The target is a nucleotidyltransferase domain-containing protein from Xanthomonadaceae, or possibly one domain of it: MNALNVLALPQVLMRLEQVRVSLEGARTYLFGSITTGRRPAGDLDVLVVCADDVDSDRARKIMSSVCADYPVHLMIMTFAEEAELEFIAGVNAIEVDGRNA

The starting design is a 93-residue minibinder: MRRISRSRRELLRVIVERLGAVAEKNPALRGLSVLLSENKGVIENTTDARLIRRFRQDFAERYAEFSEEELRGDGRLIEIILSFFDDLAEDLE

A model of the two together, with the target as the first chain:
């Protein structure tokens, strides 16, 4: 996995969009270095928020192919866990393609 | 052996901040909040799963001393924190 030392954000976003159909009901966010404007660190922090543990297990399997192809640090939690933690707000996460305007 | 991931460090930071905020409104949790915040640096930098498990046990023992009335529903956050320690220990195994 050394062919790309620079994070190809558009390519990762396209892969995230391709898997969203399989992540039915989940919401996907970016956080971390992408929000700082620093030069690409070669990885990307992705959060997937799911309805429950069953959906979380499925999301982990689906996202494993994305993490194999790109340097993605994956975090998965349920909506209930996110509500207790307020994690999205705590890291200023940005939802990936919530709606096409 | 590896240190915990960057995403795990971000989650730990959020957890410390969140428990601190809760403990301002629920003083019964102040001891747990201080325990966590004082050990954040050690937790972030350890490569030893046994250290994480010991910390988790200490945290859980203190949590077990609370009544439901003292917890005021904040037990849900504590359960998430215990699960986080379990995940950290697994990452370091």
């Amino acid at each position: 996995m050394n062919a790309l030392n620079v994070l190809a954000l558009p390519q990762v976003l396209m892969r995230l969009e391709q898997v969203r159909v399989s992540l039915e009901g989940a919401r996907t966010y970016l956080f971390g270095s992408i929000t700082t404007g620093r030069r690409p660190a070669g990885d990307l922090d992705v959060l997937v928020v799911c309805a429950d543990d069953v959906d979380s297990d499925r999301a982990r399997k689906i996202m494993s192919s994305v993490c194999a192809d790109y340097p993605v640090h994956l975090m998965i939690m349920t909506f209930a866990e996110e509500a207790e933690l307020e994690f999205i707000a705590g890291v200023n996460a940005i939802e990936v393609d919530g709606r096409n305007a | 052996m590896r240190r915990i991931s960057r995403s795990r460090r971000e989650l730990l930071r959020v957890i410390v901040e969140r428990l601190g905020a809760v403990a301002e409104k629920n003083p019964a949790l102040r001891g747990l909040s201080v325990l966590l915040s004082e050990n954040k640096g050690v937790i972030e930098n350890t490569t030893d799963a046994r250290l994480i498990r010991r910390f988790r046990q200490d945290f859980a023992e203190r949590y077990a001393e609370f009544s439901e009335e003292e917890l005021r529903g904040d037990g849900r956050l504590i359960e998430i924190i215990l699960s986080f320690f379990d995940d950290l220990a697994e990452d370091l195994e």

The site spans target strands carrying D45, H73 and M75, a loop carrying F31, and a largely helical stretch from E81 to V91. Along the binder's first helix, R6 forms a salt bridge with target D45, S7 and E10 rest on target F31, L11 on target M75 and F87, and V14 on target F87 and G90. Binder R13 and R18 hydrogen-bond to the target backbone at G90 and E84, respectively. From the binder's fourth helix, R76 pairs with target E84, and I80 lies against target E81, E84 and L85.

All structures and binding effects here are computed, not measured.

## Design 1

Swapping in V14H and R76L is predicted to leave a much weaker binder. H14 gains a backbone hydrogen bond to target L85 but leaves target G90, as does binder R13. L76 still touches target E84 but cannot pair with its charge. Either substitution could be responsible.

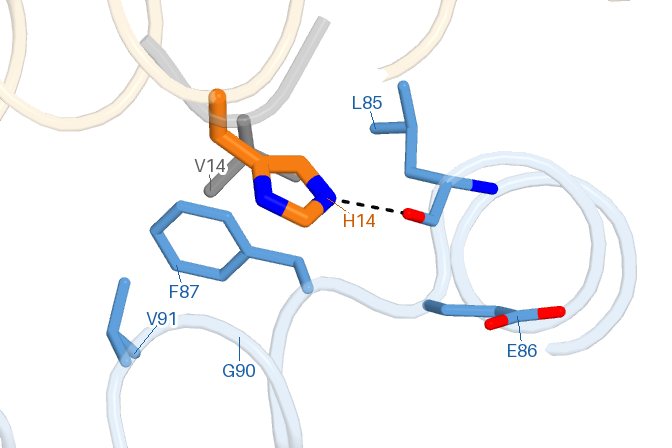
V14H near target L85, F87 and G90, with the old side chain gray, the new one orange and target residues blue. Each close-up shows one of several predicted models, with close polar atoms joined by dashes; the text counts only contacts that most of the models share.

## Design 2

For this binder, I15V with R76L is predicted to hinder binding. Position 15 only grazes target L85 with either side chain. The visible loss is the salt bridge to target E84, though the smaller valine might also loosen the binder's own packing.

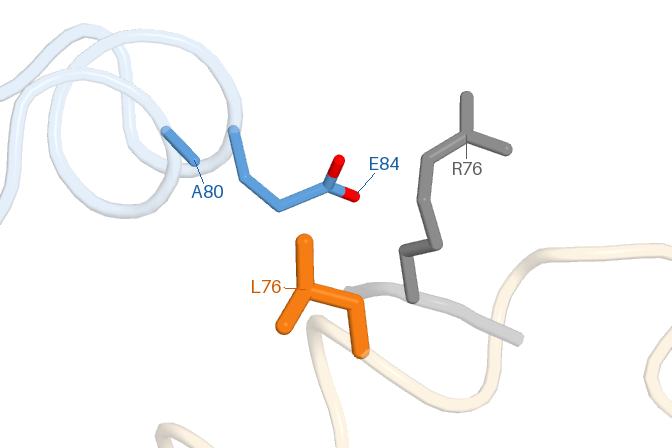
R76L beside target A80 and E84.

## Design 3

R18G with R76Q appears highly detrimental to predicted binding. No reliable pose emerges. The arginines had paired with target E86 and E84, and neither replacement is charged. Glycine may also destabilize the first helix.

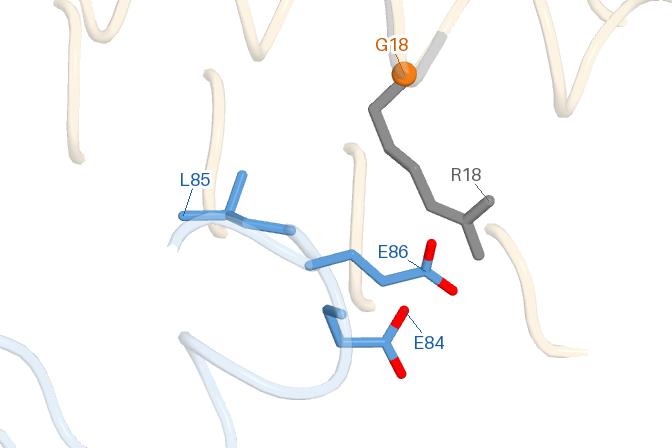
R18G, overlaid on the earlier pose, near target E84, L85 and E86.

## Design 4

Against the target, the V14H and R76Y variant is predicted to perform far worse than the best design so far. Its placement is uncertain, so the new contacts cannot be read. Both designs containing H14 fare badly, but both also give up R76.

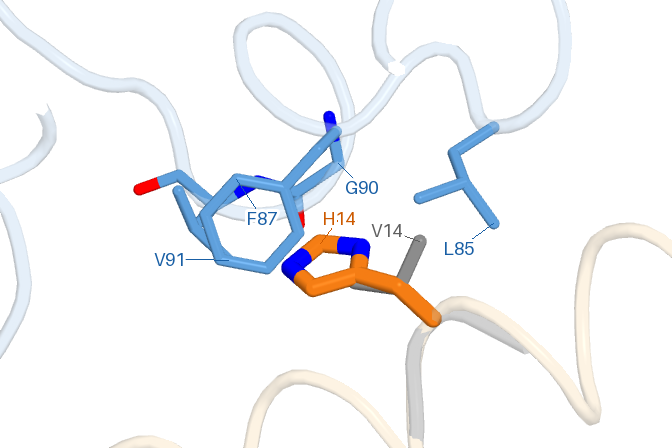
V14H, overlaid on the earlier pose, near target L85, F87 and G90.

## Design 5

I'd call R18K, R50E and R76L together about neutral for predicted binding. K18 keeps arginine's bonds to the target's E84 backbone and E86 side chain, while binder position 50 makes no steady contact either way. L76 lies against target A80 and E84, so the salt bridge from 76 seems dispensable in this combination. The starting design remains the best so far.

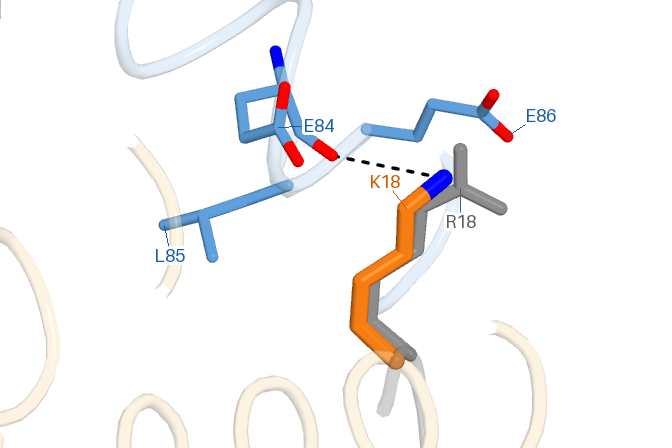
R18K beside target E84, L85 and E86.

## Design 6

In the R6K and V14Y variant, the binder's modelled hold on the target is much weaker. Lysine keeps the charge that paired with target D45 but has less reach, and tyrosine adds bulk where valine met target F87. Without a trustworthy pose, the effects cannot be separated.

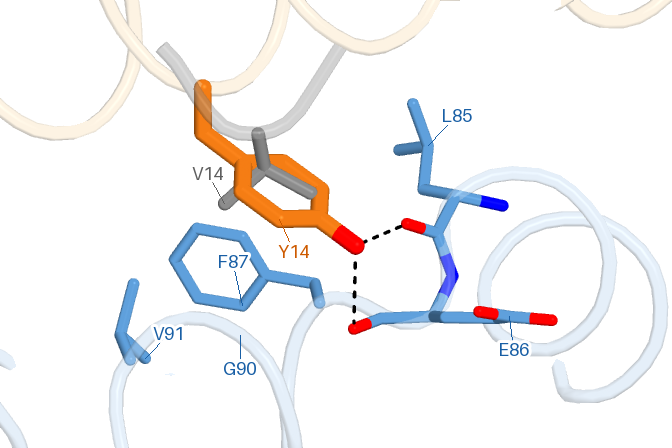
V14Y near target L85, F87 and G90.

## Design 7

Swapping in E10I and R18W is expected to leave a far weaker binder, and no convincing complex forms. Isoleucine is a plausible neighbor for target F31, whereas tryptophan puts a bulky, uncharged ring where arginine paired with target E86. That makes R18W a suspect, but an unproven one.

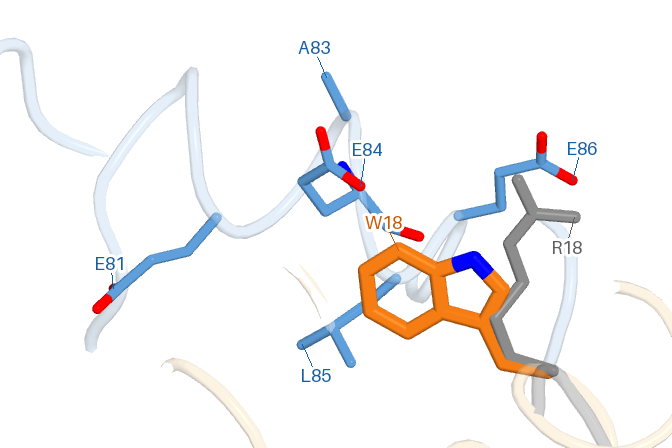
R18W, overlaid on the earlier pose, near target E84, L85 and E86.

## Design 8

For this binder, R6A with R13E hinders predicted binding severely. A6 gives up the salt bridge to target D45 and merely brushes target H73. E13 cannot donate arginine's hydrogen bond to the backbone of target G90. Losing polar anchors at separate points along the helix may explain the drop.

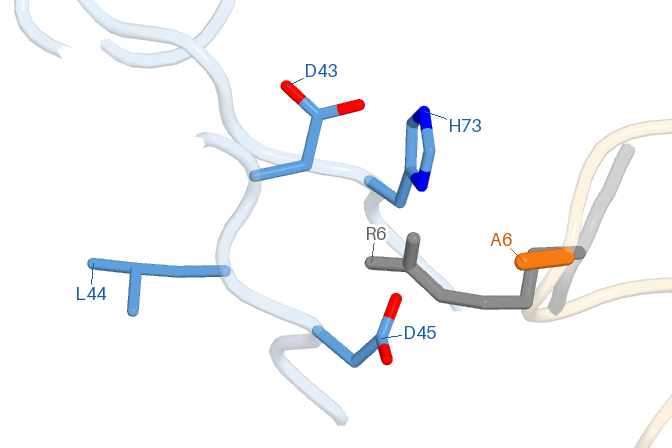
R6A near target D45 and H73.

## Design 9

L11I with R76Y appears very damaging to predicted binding, with no dependable pose. Leucine had rested on target M75 and F87, and isoleucine, which branches closer to the backbone, may fit there less well. Tyrosine at 76 also removes the pairing with target E84, so the cause stays open.

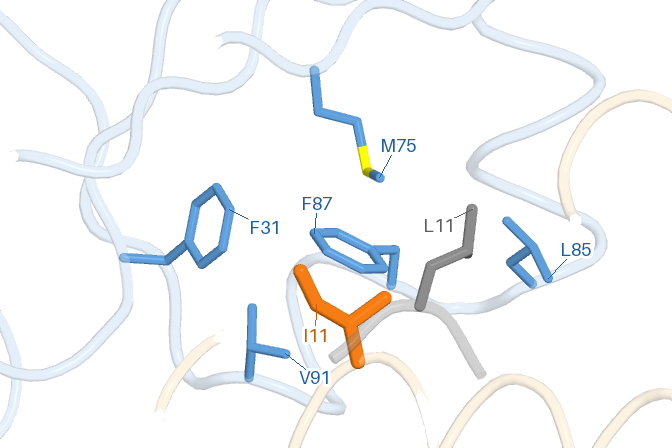
L11I near target M75, L85 and F87.

## Design 10

Against the target, the E10I and V14Y variant is predicted to outperform the best design so far. I10 replaces a charge with a greasy side chain touching target F31 and M75. Y14 covers target L85, F87 and G90 and hydrogen-bonds to the backbone of L85 and E86, a mix that suits a ring tipped with a hydroxyl. Binder S7 gains a bond to the target's L74 backbone, while binder R13 loses its bond to G90.

Both substitutions are carried forward. Each appeared earlier in a losing pair, which shows why a pair's result cannot be assigned to both members.

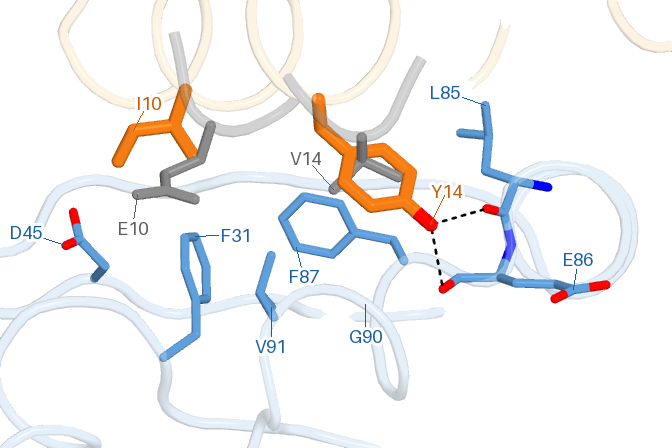
E10I and V14Y against target F31, L85, E86, F87 and G90.

## Design 11

I'd call S7L, R76Q and I80T a heavy loser for predicted binding. The complex has no clear arrangement. Leucine cannot make serine's hydrogen bonds to the backbone of target H73 and L74, and may crowd that strand. The other substitutions remove charge and nonpolar surface beside target E84 and L85.

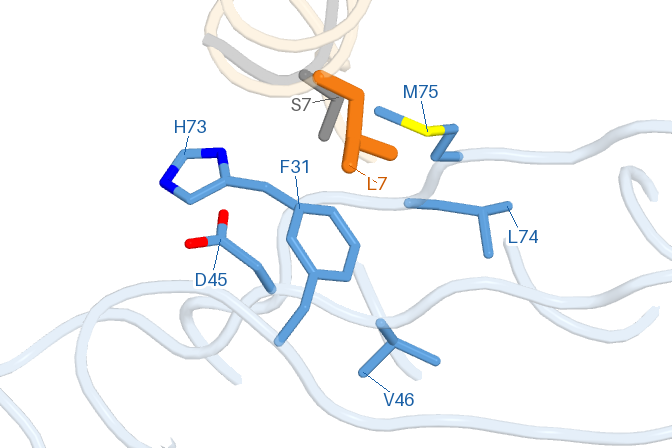
S7L, overlaid on the earlier pose, near target H73, L74 and M75.

## Design 12

In the R8K, R76G and L77Q variant, the predicted hold is far weaker, and the pose is unresolved. K8 retains a positive charge at a position near target R60. G76 gives up the pairing with target E84, and together with a polar residue at 77, which had only skimmed the target, it may unsettle the fourth helix.

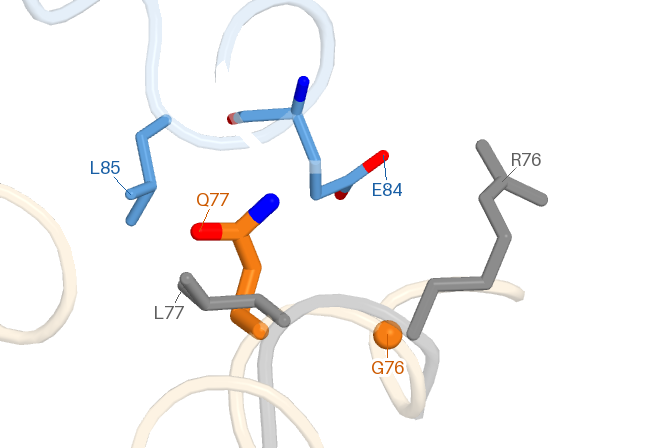
R76G and L77Q, overlaid on the earlier pose, near target E84 and L85.

## Design 13

Swapping in S5N and S7A is predicted to weaken the binder greatly. N5 makes only glancing contact with target H73. A7 rests on target F31 and H73 but lacks serine's hydrogen bonds to the strand. Nothing obvious replaces those bonds here, which may account for the loss.

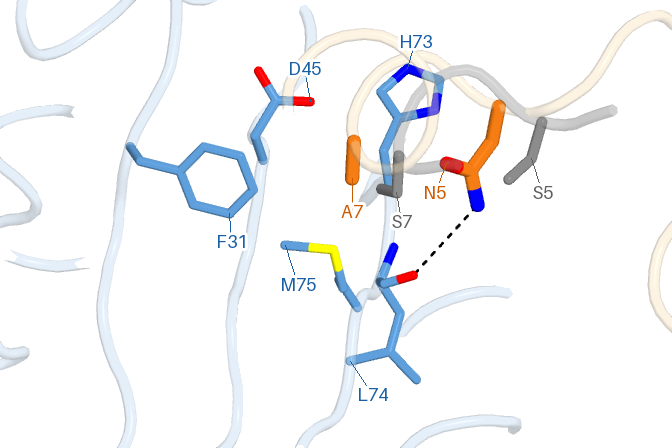
S5N and S7A near target F31, H73 and L74.

## Design 14

For this binder, combining S7A, L11F and S83R helps predicted binding. A7 now nestles against target F31, D45 and H73, with a backbone hydrogen bond to D45. F11 spreads across target M75, L85 and F87, where leucine had been touching only F87. R83 forms salt bridges with target D53 and E81, which serine did not engage, although binder R18 loses its bridge to target E86.

All three are carried forward. Given design 13, alanine's value probably depends on its partners.

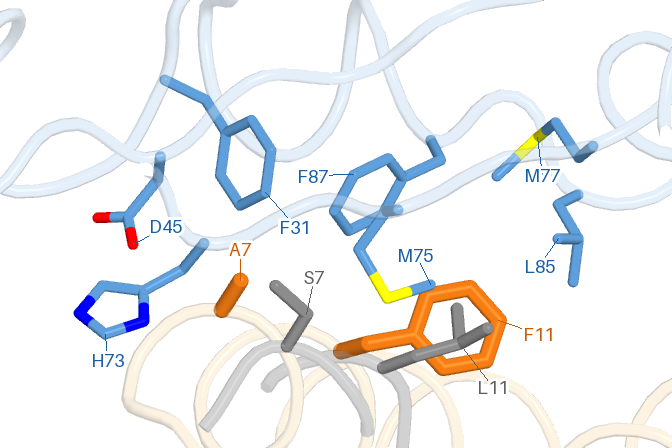
S7A and L11F against target F31, D45, H73, M75, L85 and F87.

## Design 15

F11V with L77H appears strongly detrimental to computed binding. The smaller V11 keeps target M75 and F87 but no longer reaches L85. H77 gains a hydrogen bond to target E84, yet binder R76 loses its salt bridge there, and binder A7 loses its bond to target D45. An underfilled hydrophobic patch and competition for E84 are both plausible causes.

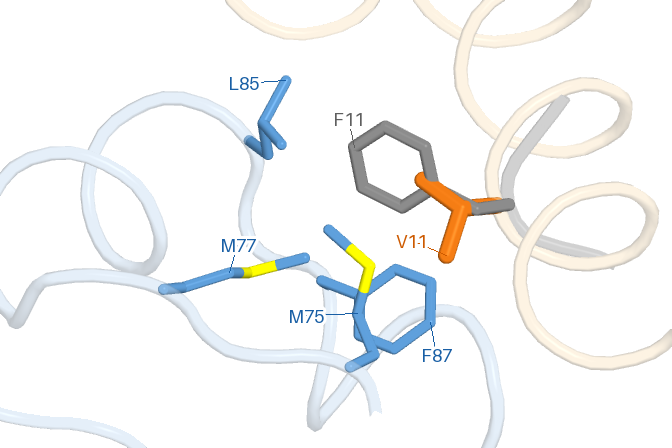
F11V near target M75, L85 and F87.

## Design 16

Against the target, the S5N, R6S and Y14P variant is predicted to do worse than the best design so far. The binder shifts, leaving N5 and S6 without steady contacts and A7 away from target F31 and D45. P14 touches target F87 and V91 but lacks tyrosine's hydrogen bonds. Proline may also distort the helix, which could drive the shift.

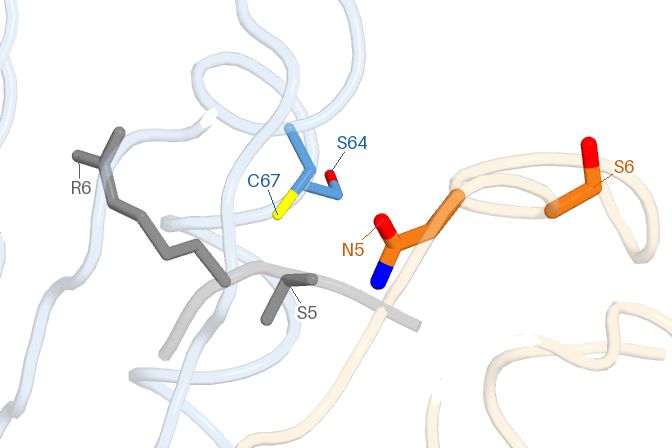
S5N and R6S, with the old binder overlaid on the new pose, near target S64 and C67.

## Design 17

I'd call R6S with R83K a winner for predicted binding. Arginine at 6 had bonded to target S33, D43 and D45, whereas the short serine hydrogen-bonds to target D45 and H73. K83 keeps the salt bridges to target D53 and E81 and also lies against E81. Binder R18 adds a bond to the target's L85 backbone. Both substitutions are kept, and neither can claim the gain alone.

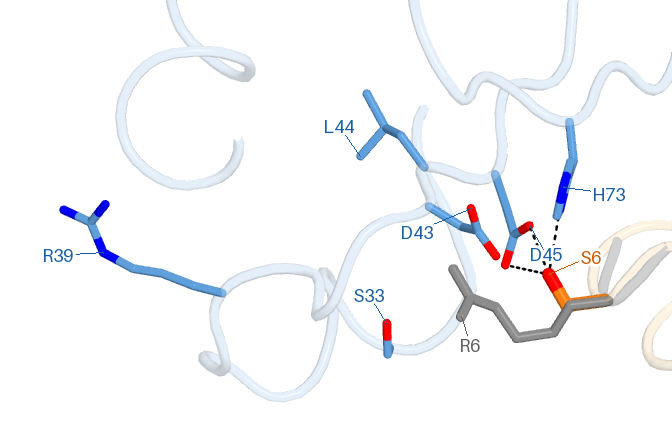
R6S beside target D45 and H73.

## Design 18

In the Y14A, R18F and R76N variant, the expected hold is much weaker, and no credible pose is found. The side chains that bonded to the target backbone from E84 to E86 are gone, along with tyrosine's packing and the salt bridge to E84. Together, these losses probably leave that end of the site unanchored.

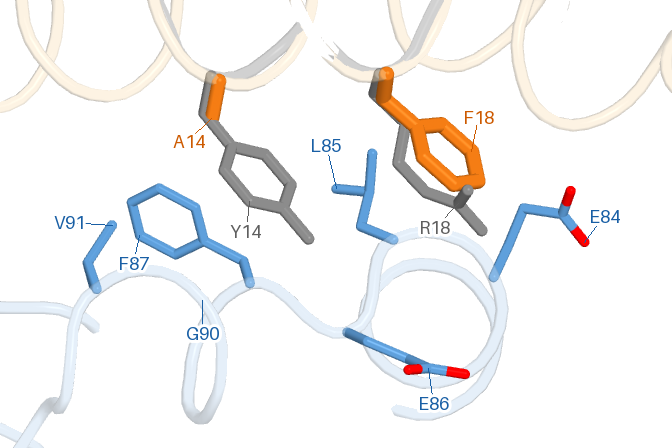
Y14A and R18F, overlaid on the earlier pose, near target E84, L85, E86 and F87.

## Design 19

Swapping in A7Y and F11W is predicted to leave a much weaker binder. Y7 touches target H73 and M75 but gives up alanine's contacts with F31 and D45. W11 keeps target M75 and F87 but loses L85. The larger rings may keep the helix from seating closely.

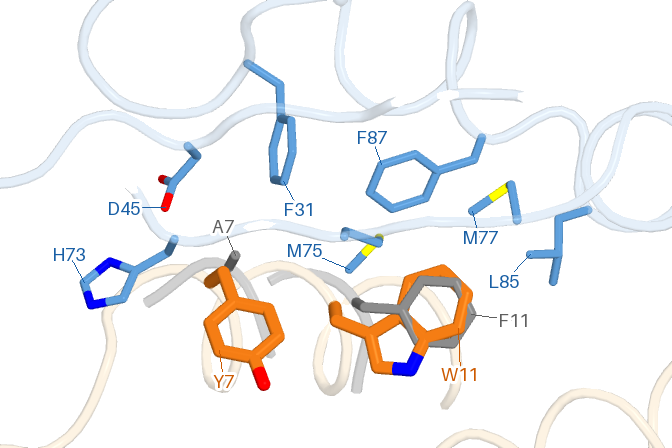
A7Y and F11W near target F31, D45, H73, M75, L85 and F87.

## What the target favors

Design 17 is the best overall, with a confidently modelled interface and far better predicted binding than the start. It carries R6S, S7A, E10I, L11F, V14Y and S83K.

Its sequence is: MRRISSARRIFLRYIVERLGAVAEKNPALRGLSVLLSENKGVIENTTDARLIRRFRQDFAERYAEFSEEELRGDGRLIEIILKFFDDLAEDLE

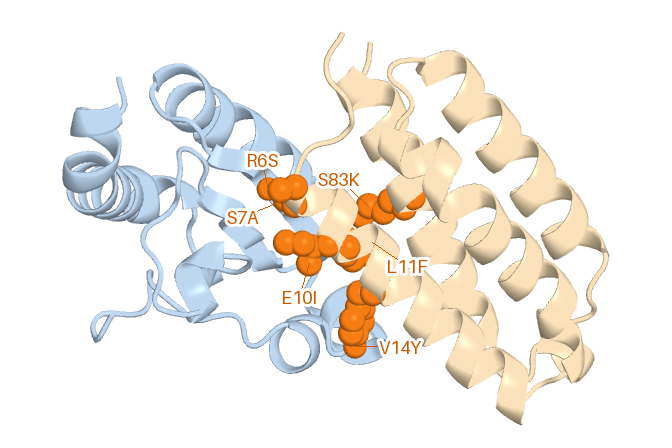
The final complex, with the target pale blue, the binder pale orange and side chains that differ from the start as orange spheres.

The predictions favor a first helix with a hydrophobic face: isoleucine at binder position 10 against target F31 and F87, phenylalanine at 11 across target M75, L85 and F87, and tyrosine at 14, which both packs and bonds to the target backbone. Near target D45 and H73, they favor a hydrogen-bonding residue at 6 and a small one at 7.

Along the target's acidic surface, they favor positive side chains at binder 18 for the backbone around E84, at 83 for D53 and E81, and less strictly at 76 for E84, with nonpolar I80 retained.

They argue against bulk at binder 7, branched isoleucine or valine or the larger tryptophan at 11, histidine, alanine or proline at 14, and glycine or aromatics at 18. Every substitution was tried in combination, so these preferences remain inferences.